Engineer: The target is an expansin-like EG45 domain-containing protein from Mesangiospermae.

Target sequence: MYILSSNGYYHFYVLLTIIFYVIELAKSDIGTASRYSPPYSPTTCFGNDPTQFPSSNLFAAAGSGIWDNGASCGRQYLVKCISGSIEEACVPLDGPIQIRIVEFAENIVSEASSPIASIILSNAAFQTIANMSISVINIEFLQ

Starting binder: LPPLTPEQRERVDYLREALRAKGGENLTKRERLVMKYLSPVERAYLEQFMRENGIDVAVLRRQ

This is the structural model for those sequences.
């Protein structure tokens, strides 16, 4: 730390805080997203309480990796589409969307041989970031 | 019966489709959750549908 002069120490400290800030921003996870159709209410998280849906209609079901035994209910995630099965899978967008967890993914998909996505988006949320001609996208997500 | 709101209609139609296909057997967790929270009006519409289609209304009492 004291290899530098006092002015160099200030610049080094500022660089470290910027690096730490960048590291905090890079704590995102990679996963998949799909979509589900209405009815959206009732939910596993909130029963028949419609006030728990964001007015944006940007909400989702948590996959098992996020569900945390229901502790994820009401938590918000930033979600960004990164790729899909077609070149135009992702809608051009200047940043992630913010979604709220209202549901458990296992309660909205049938018991199946198919893998369950990390996050299952409302149709409104999926349509905001992805082409509706496909059903599954690769995402980056951050709490 | 009072008219259903659009949201109530979505739930009733979702369950009608499931019951028509399955007859009340092997309902998914989501289908059972929706049945659990039906309002009296929604339940009445669904019971009418079930009677008209020969589906045992006892399914609703189990939820």
């Amino acid at each position: 730390m004291y290899i530098l002069s006092s002015n160099g120490y200030y610049h080094f400290y500022v660089l470290l805080t910027i690096i730490f800030y960048v590291i905090e921003l890079a704590k995102s996870d990679i996963g998949t997203a799909s979509r589900y159709s209405p009815p959206y209410s009732p939910t596993t998280c909130f029963g028949n309480d419609p006030t728990q849906f964001p007015s944006s209609n940007l909400f989702a079901a948590a996959g098992s990796g996020i569900w945390d035994n229901g502790a994820s209910c009401g938590r918000q995630y930033l979600v960004k589409c990164i790729s899909g099965s077609i070149e135009e899978a992702c809608v051009p967008l200047d940043g992630p969307i913010q979604i709220r967890i209202v549901e458990f993914a296992e309660n909205i998909v049938s018991e199946a041989s198919s893998p369950i996505a990390s996050i299952i988006l409302s149709n409104a949320a999926f349509q905001t970031i992805a082409n509706m001609s496909i059903s599954v996208i690769n995402i980056e997500f951050l709490q | 019966l009072p008219p259903l709101t659009p949201e109530q209609r979505e739930r009733v139609d979702y369950l009608r489709e499931a019951l028509r296909a399955k007859g009340g057997e092997n309902l998914t967790k989501r289908e059972r959750l929706v049945m659990k929270y039906l309002s009296p009006v929604e339940r009445a519409y669904l019971e009418q549908f079930m009677r008209e289609n020969g589906i045992d209304v006892a399914v609703l009492r189990r939820q």

Analyst: All structures and binding effects here are computed predictions, untested by experiment.

Engineer: What happens with binder Glu10 to Met plus Tyr14 to His?

Analyst: Predicted binding is reduced, so the starting design remains the running best. In helix 1, Met10 rests against target Pro38, which Glu10 only grazed, but His14 nearly loses the contact Tyr14 made with target Pro39. That loss may outweigh the gain, though the replacements aren't separated.

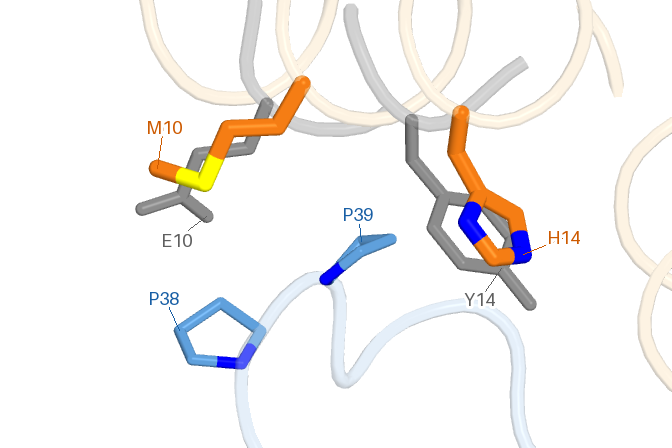
Glu10 to Met and Tyr14 to His near target Pro38 and Pro39, with old side chains gray, new ones orange and target residues blue. Here and below, any dashes link polar atoms that lie close in one sampled model; the text follows the consensus of the predictions, so the two can differ.

Engineer: And binder Arg30 to Gln, in helix 2?

Analyst: It greatly reduces predicted binding, leaving no reliable bound model. Arg30 hydrogen-bonds to the target backbone at Ser37, Pro39 and Asn107, the last through its own backbone, and lies against Ile108. Glutamine, shorter and neutral, probably cannot sustain that network.

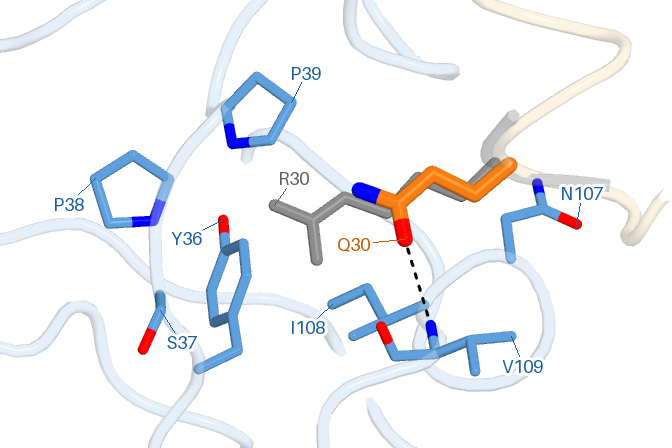
Arg30 to Gln near target Ser37, Pro39, Asn107 and Ile108.

Engineer: How about binder Glu7 to Asp with Arg30 to Asp?

Analyst: Predicted binding is sharply reduced, and the binder's placement becomes uncertain. Glu7, in helix 1, only brushes target Ser41, so losing the long, positive arginine is the likelier cause.

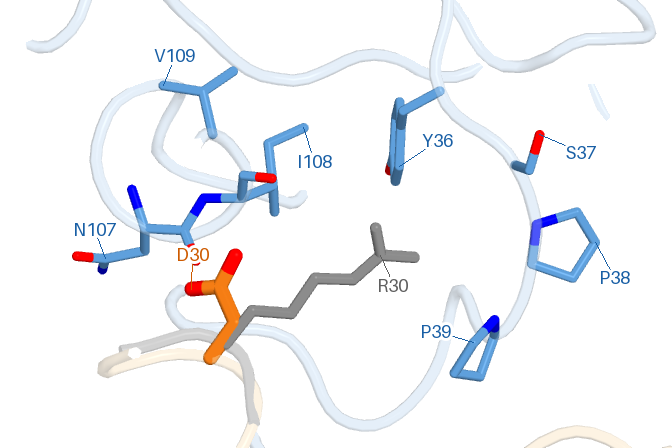
Arg30 to Asp, overlaid on the earlier pose, near target Ser37, Pro39 and Asn107.

Engineer: What does binder Glu7 to Val do?

Analyst: It leaves predicted binding essentially unchanged and isn't kept. Either side chain just skims target Ser41, suggesting a peripheral position. Binder Arg11 gains a hydrogen bond to that serine without evident benefit.

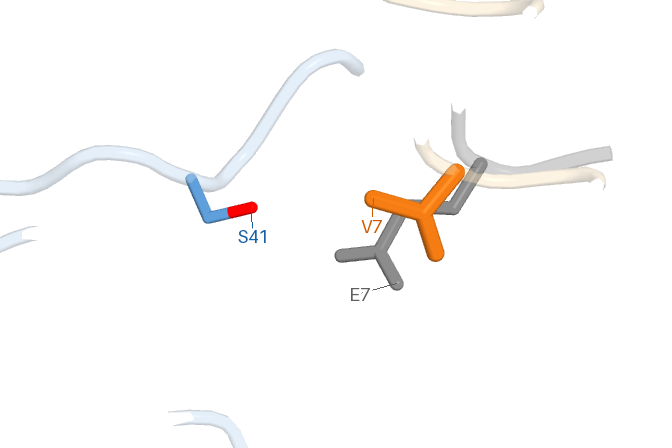
Glu7 to Val beside target Ser41.

Engineer: Next, binder Tyr14 to Phe and Leu33 to Gln?

Analyst: Predicted binding is improved, and both enter the running best. Phe14 still sits against target Pro39. In helix 2, Gln33 keeps leucine's contact with target Pro42 and adds a hydrogen bond to the Thr43 backbone, which leucine's side chain cannot make. Elsewhere, binder Arg11 bonds to target Ser41, while binder Arg30 loses its backbone bond to target Asn107. The amide plausibly helps, but neither replacement can take sole credit.

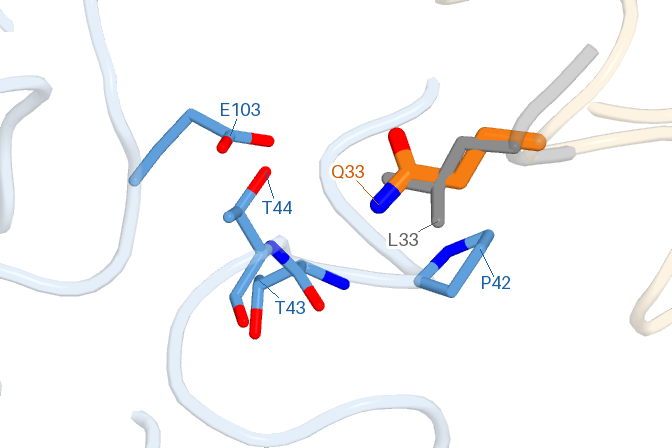
Leu33 to Gln near target Pro42 and Thr43.

Engineer: From there, binder Glu10 to Met with Gln33 to Gly?

Analyst: This variant has greatly reduced predicted binding. Met10 extends its position's contact from target Pro38 to Pro39, but Gly33 loses the bond to target Thr43 and scarcely reaches Pro42. The binder shifts. Despite some new contacts, its Arg11 loses the bond to target Ser41, and its Arg30 loses a salt bridge to target Glu103 and a bond to the Pro42 backbone. Glycine may both leave a gap and loosen the helix.

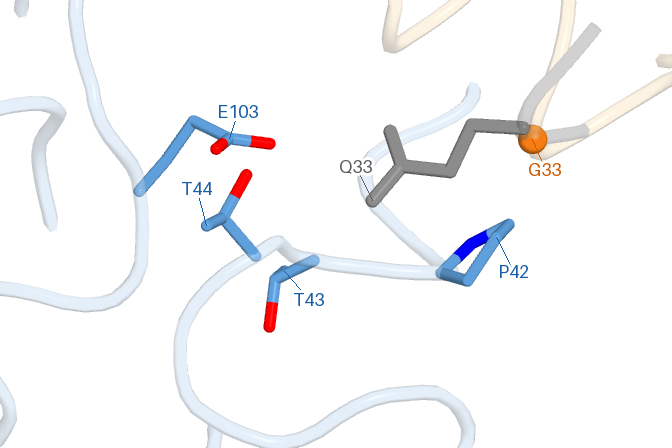
Gln33 to Gly near target Pro42, Thr43 and Glu103.

Engineer: What about binder Lys29 to Arg and Gln33 to Phe?

Analyst: Together they reduce predicted binding. In helix 2, Arg29 trades lysine's contact with target Asn107 for packing and a backbone hydrogen bond at Glu106. Phe33 touches target Pro42, Thr43 and Asn107 but lacks glutamine's hydrogen bond, perhaps a poor exchange on this partly polar patch.

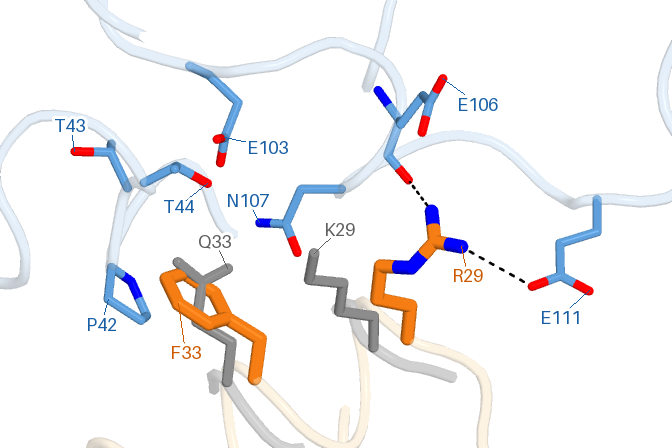
Lys29 to Arg and Gln33 to Phe near target Pro42, Thr43, Glu106 and Asn107.

Engineer: And binder Lys29 to Pro with Gln33 to Phe?

Analyst: Here predicted binding is strongly reduced, with no dependable pose. Lys29's contact with target Asn107 and Gln33's bond to target Thr43 are both at stake. Since Phe33 fared less badly alongside Arg29, proline may be distorting helix 2.

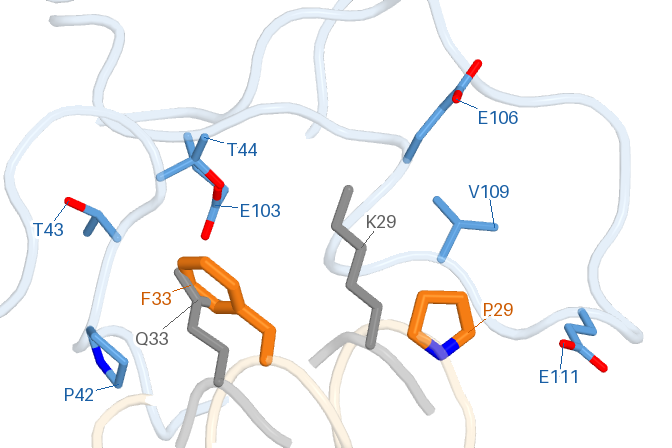
Lys29 to Pro and Gln33 to Phe near target Pro42, Thr43 and Glu106.

Engineer: How does binder Val34 to Tyr fare?

Analyst: Predicted binding is greatly reduced, and no clear pose emerges. Val34, in helix 2, lightly touches target Pro39 and Pro42. There may be too little room there for a bulky ring.

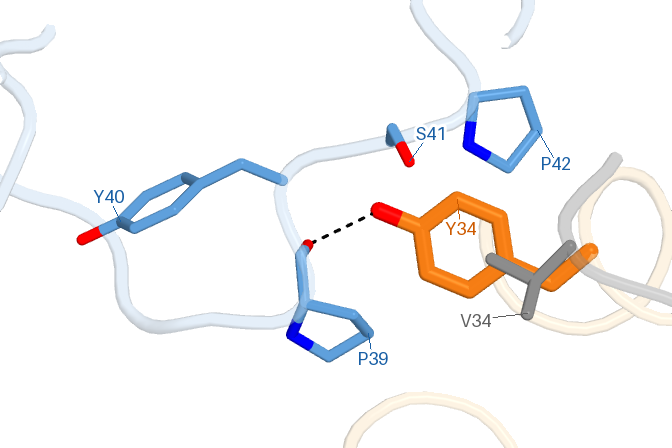
Val34 to Tyr near target Pro39 and Pro42.

Engineer: What about binder Arg11 to Glu, in helix 1?

Analyst: The charge reversal sharply reduces predicted binding and leaves the complex uncertain. Arg11 lies against target Pro39 while hydrogen-bonding to Ser41. A shorter, negative side chain probably cannot do both.

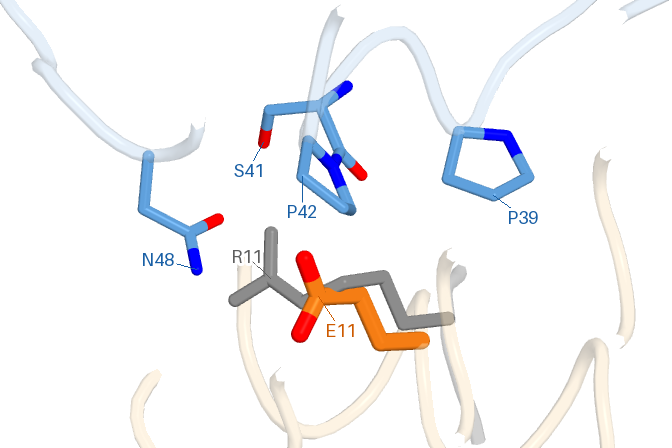
Arg11 to Glu near target Pro39 and Ser41.

Engineer: And binder Phe14 to Ser?

Analyst: Predicted binding is heavily reduced, without a trustworthy pose. Aromatic rings pack well against proline, as Phe14 does on target Pro39, and small, polar serine likely offers too little surface.

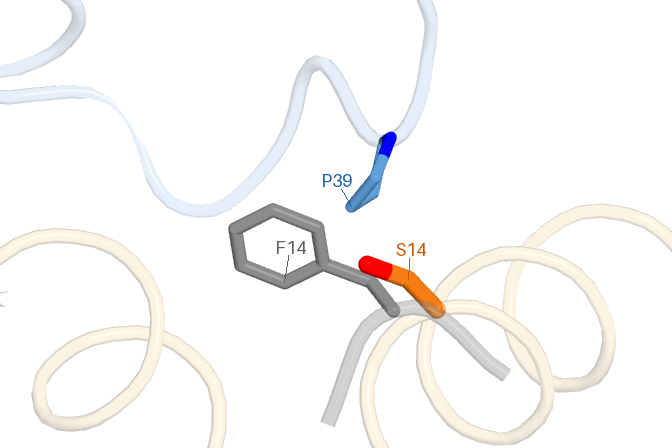
Phe14 to Ser beside target Pro39.

Engineer: What comes of binder Arg30 to Leu with Tyr37 to Leu?

Analyst: Greatly reduced predicted binding, and no reliable placement. In the running best, Arg30 bonds to the target backbone at Pro39 and Pro42 and pairs with Glu103, none of which leucine's side chain can do. Tyr37, also in helix 2, covers target Pro42, Gly47 and Asn48, so either loss could contribute.

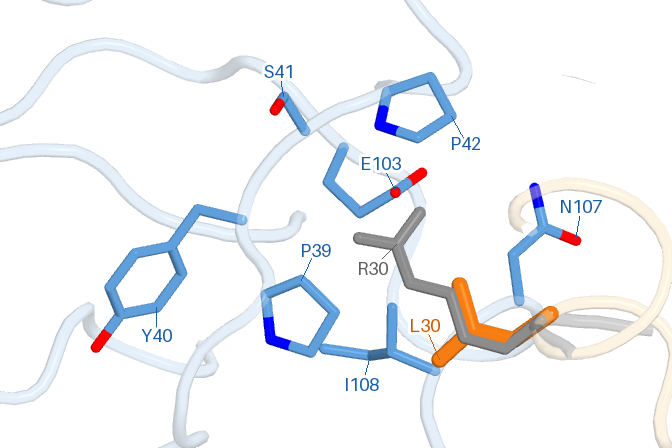
Arg30 to Leu, overlaid on the earlier pose, near target Pro39, Pro42 and Glu103.

Engineer: How about binder Val34 to Met and Tyr37 to Asn?

Analyst: The pair strongly reduces predicted binding, and the new contacts are uncertain. Methionine may crowd target Pro39 and Pro42, while asparagine may be too small to span target Pro42, Gly47 and Asn48 as tyrosine does.

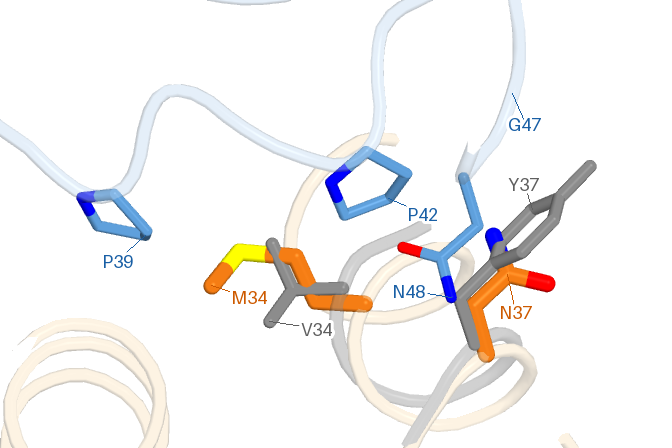
Val34 to Met and Tyr37 to Asn, overlaid on the earlier pose, near target Pro39, Pro42, Gly47 and Asn48.

Engineer: Next, binder Lys36 to Arg with Leu46 to Val?

Analyst: Predicted binding is improved, making this the running best. Neither position 36 in helix 2 nor position 46 in helix 3 touches the target consistently, before or after, so the contacts don't explain the gain.

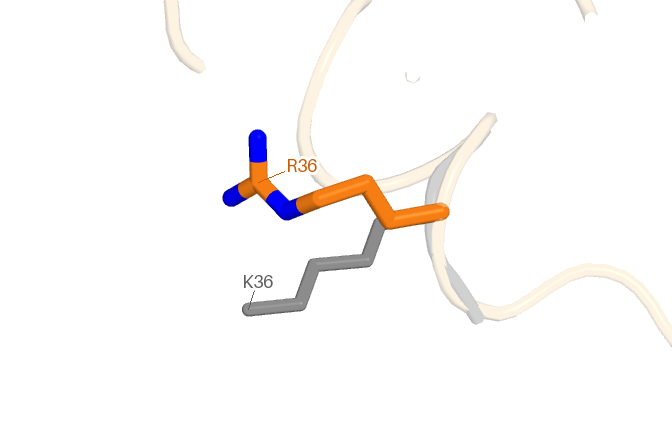
Lys36 to Arg, with no target residue close enough to draw.

Engineer: What happens with binder Arg11 to Met plus Tyr37 to Asn?

Analyst: Predicted binding is sharply reduced, with no convincing bound arrangement. Methionine cannot donate arginine's hydrogen bond to target Ser41, and asparagine lacks the ring that meets target Pro42. Either could be responsible.

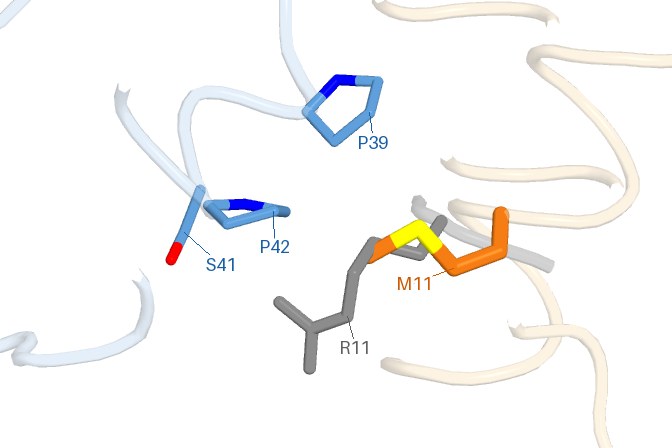
Arg11 to Met near target Pro39, Ser41 and Pro42.

Engineer: And binder Gln33 to Ala with Val34 to Met?

Analyst: They greatly reduce predicted binding. Gln33 in the running best rests on target Pro42 and now hydrogen-bonds to Asn107; alanine loses the bond and most of the packing. Met34 meets target Pro39 and Pro42 more fully than valine did. Binder Arg30 regains its backbone bond to target Asn107 but loses the one to Pro42, and binder Arg11 lets go of target Ser41. The added bulk apparently doesn't compensate.

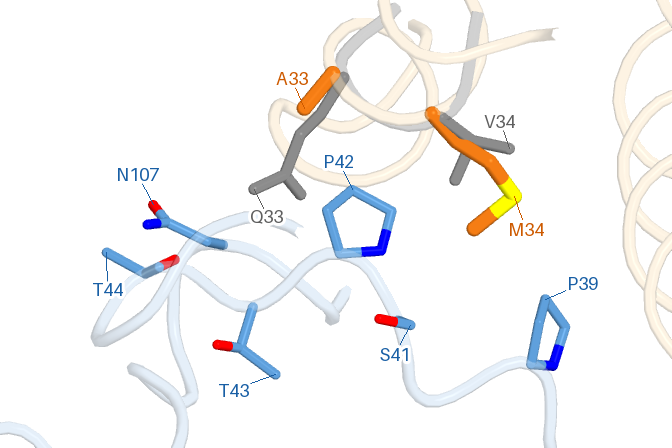
Gln33 to Ala and Val34 to Met near target Pro39, Pro42 and Asn107.

Engineer: What does binder Glu10 to Asp do?

Analyst: It improves predicted binding and is kept. Aspartate carries the same charge on a shorter side chain, and both residues lie against target Pro38 and Pro39, so the contacts leave the reason open.

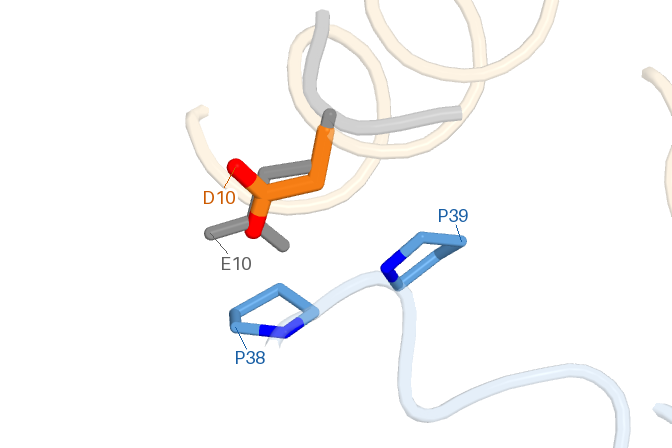
Glu10 to Asp beside target Pro38 and Pro39.

Engineer: Which design is best overall?

Analyst: The binder carrying Glu10 to Asp, Tyr14 to Phe, Leu33 to Gln, Lys36 to Arg and Leu46 to Val. Its predicted binding is greatly improved over the start, and its interface is modeled with confidence.

Final binder: LPPLTPEQRDRVDFLREALRAKGGENLTKRERQVMRYLSPVERAYVEQFMRENGIDVAVLRRQ

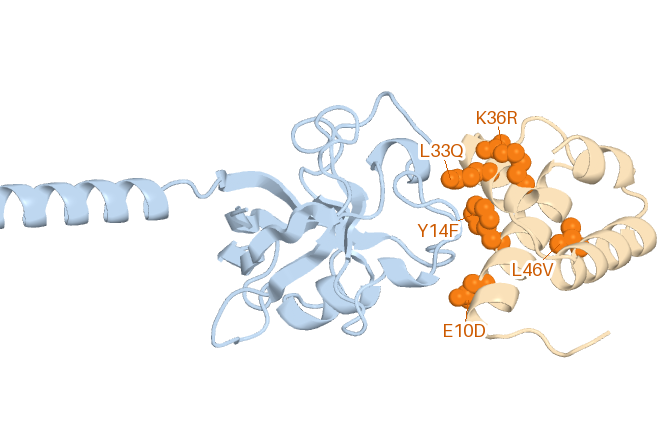
The final complex, with the target pale blue, the binder pale orange and side chains that differ from the start as orange spheres.

Engineer: So what does this target want from a binder?

Analyst: The predictions favor two helices gripping the target's proline-rich loop through packing and hydrogen bonds. On binder helix 1, they favor a short Asp10 against target Pro38 and Pro39, a long Arg11 bonding to target Ser41, and an aromatic Phe14 on target Pro39.

On helix 2, they favor Arg30 for the loop's backbone and target Glu103, Gln33 to cover target Pro42 while hydrogen-bonding nearby, and a compact Val34. Binder Tyr37 spreads its ring over target Pro42, Gly47 and Asn48, though it is never replaced alone.

They argue against replacing Arg11 or Arg30, shrinking binder positions 14, 33 or 37, enlarging 34, or putting proline or glycine into helix 2, with several of these warnings resting on paired replacements.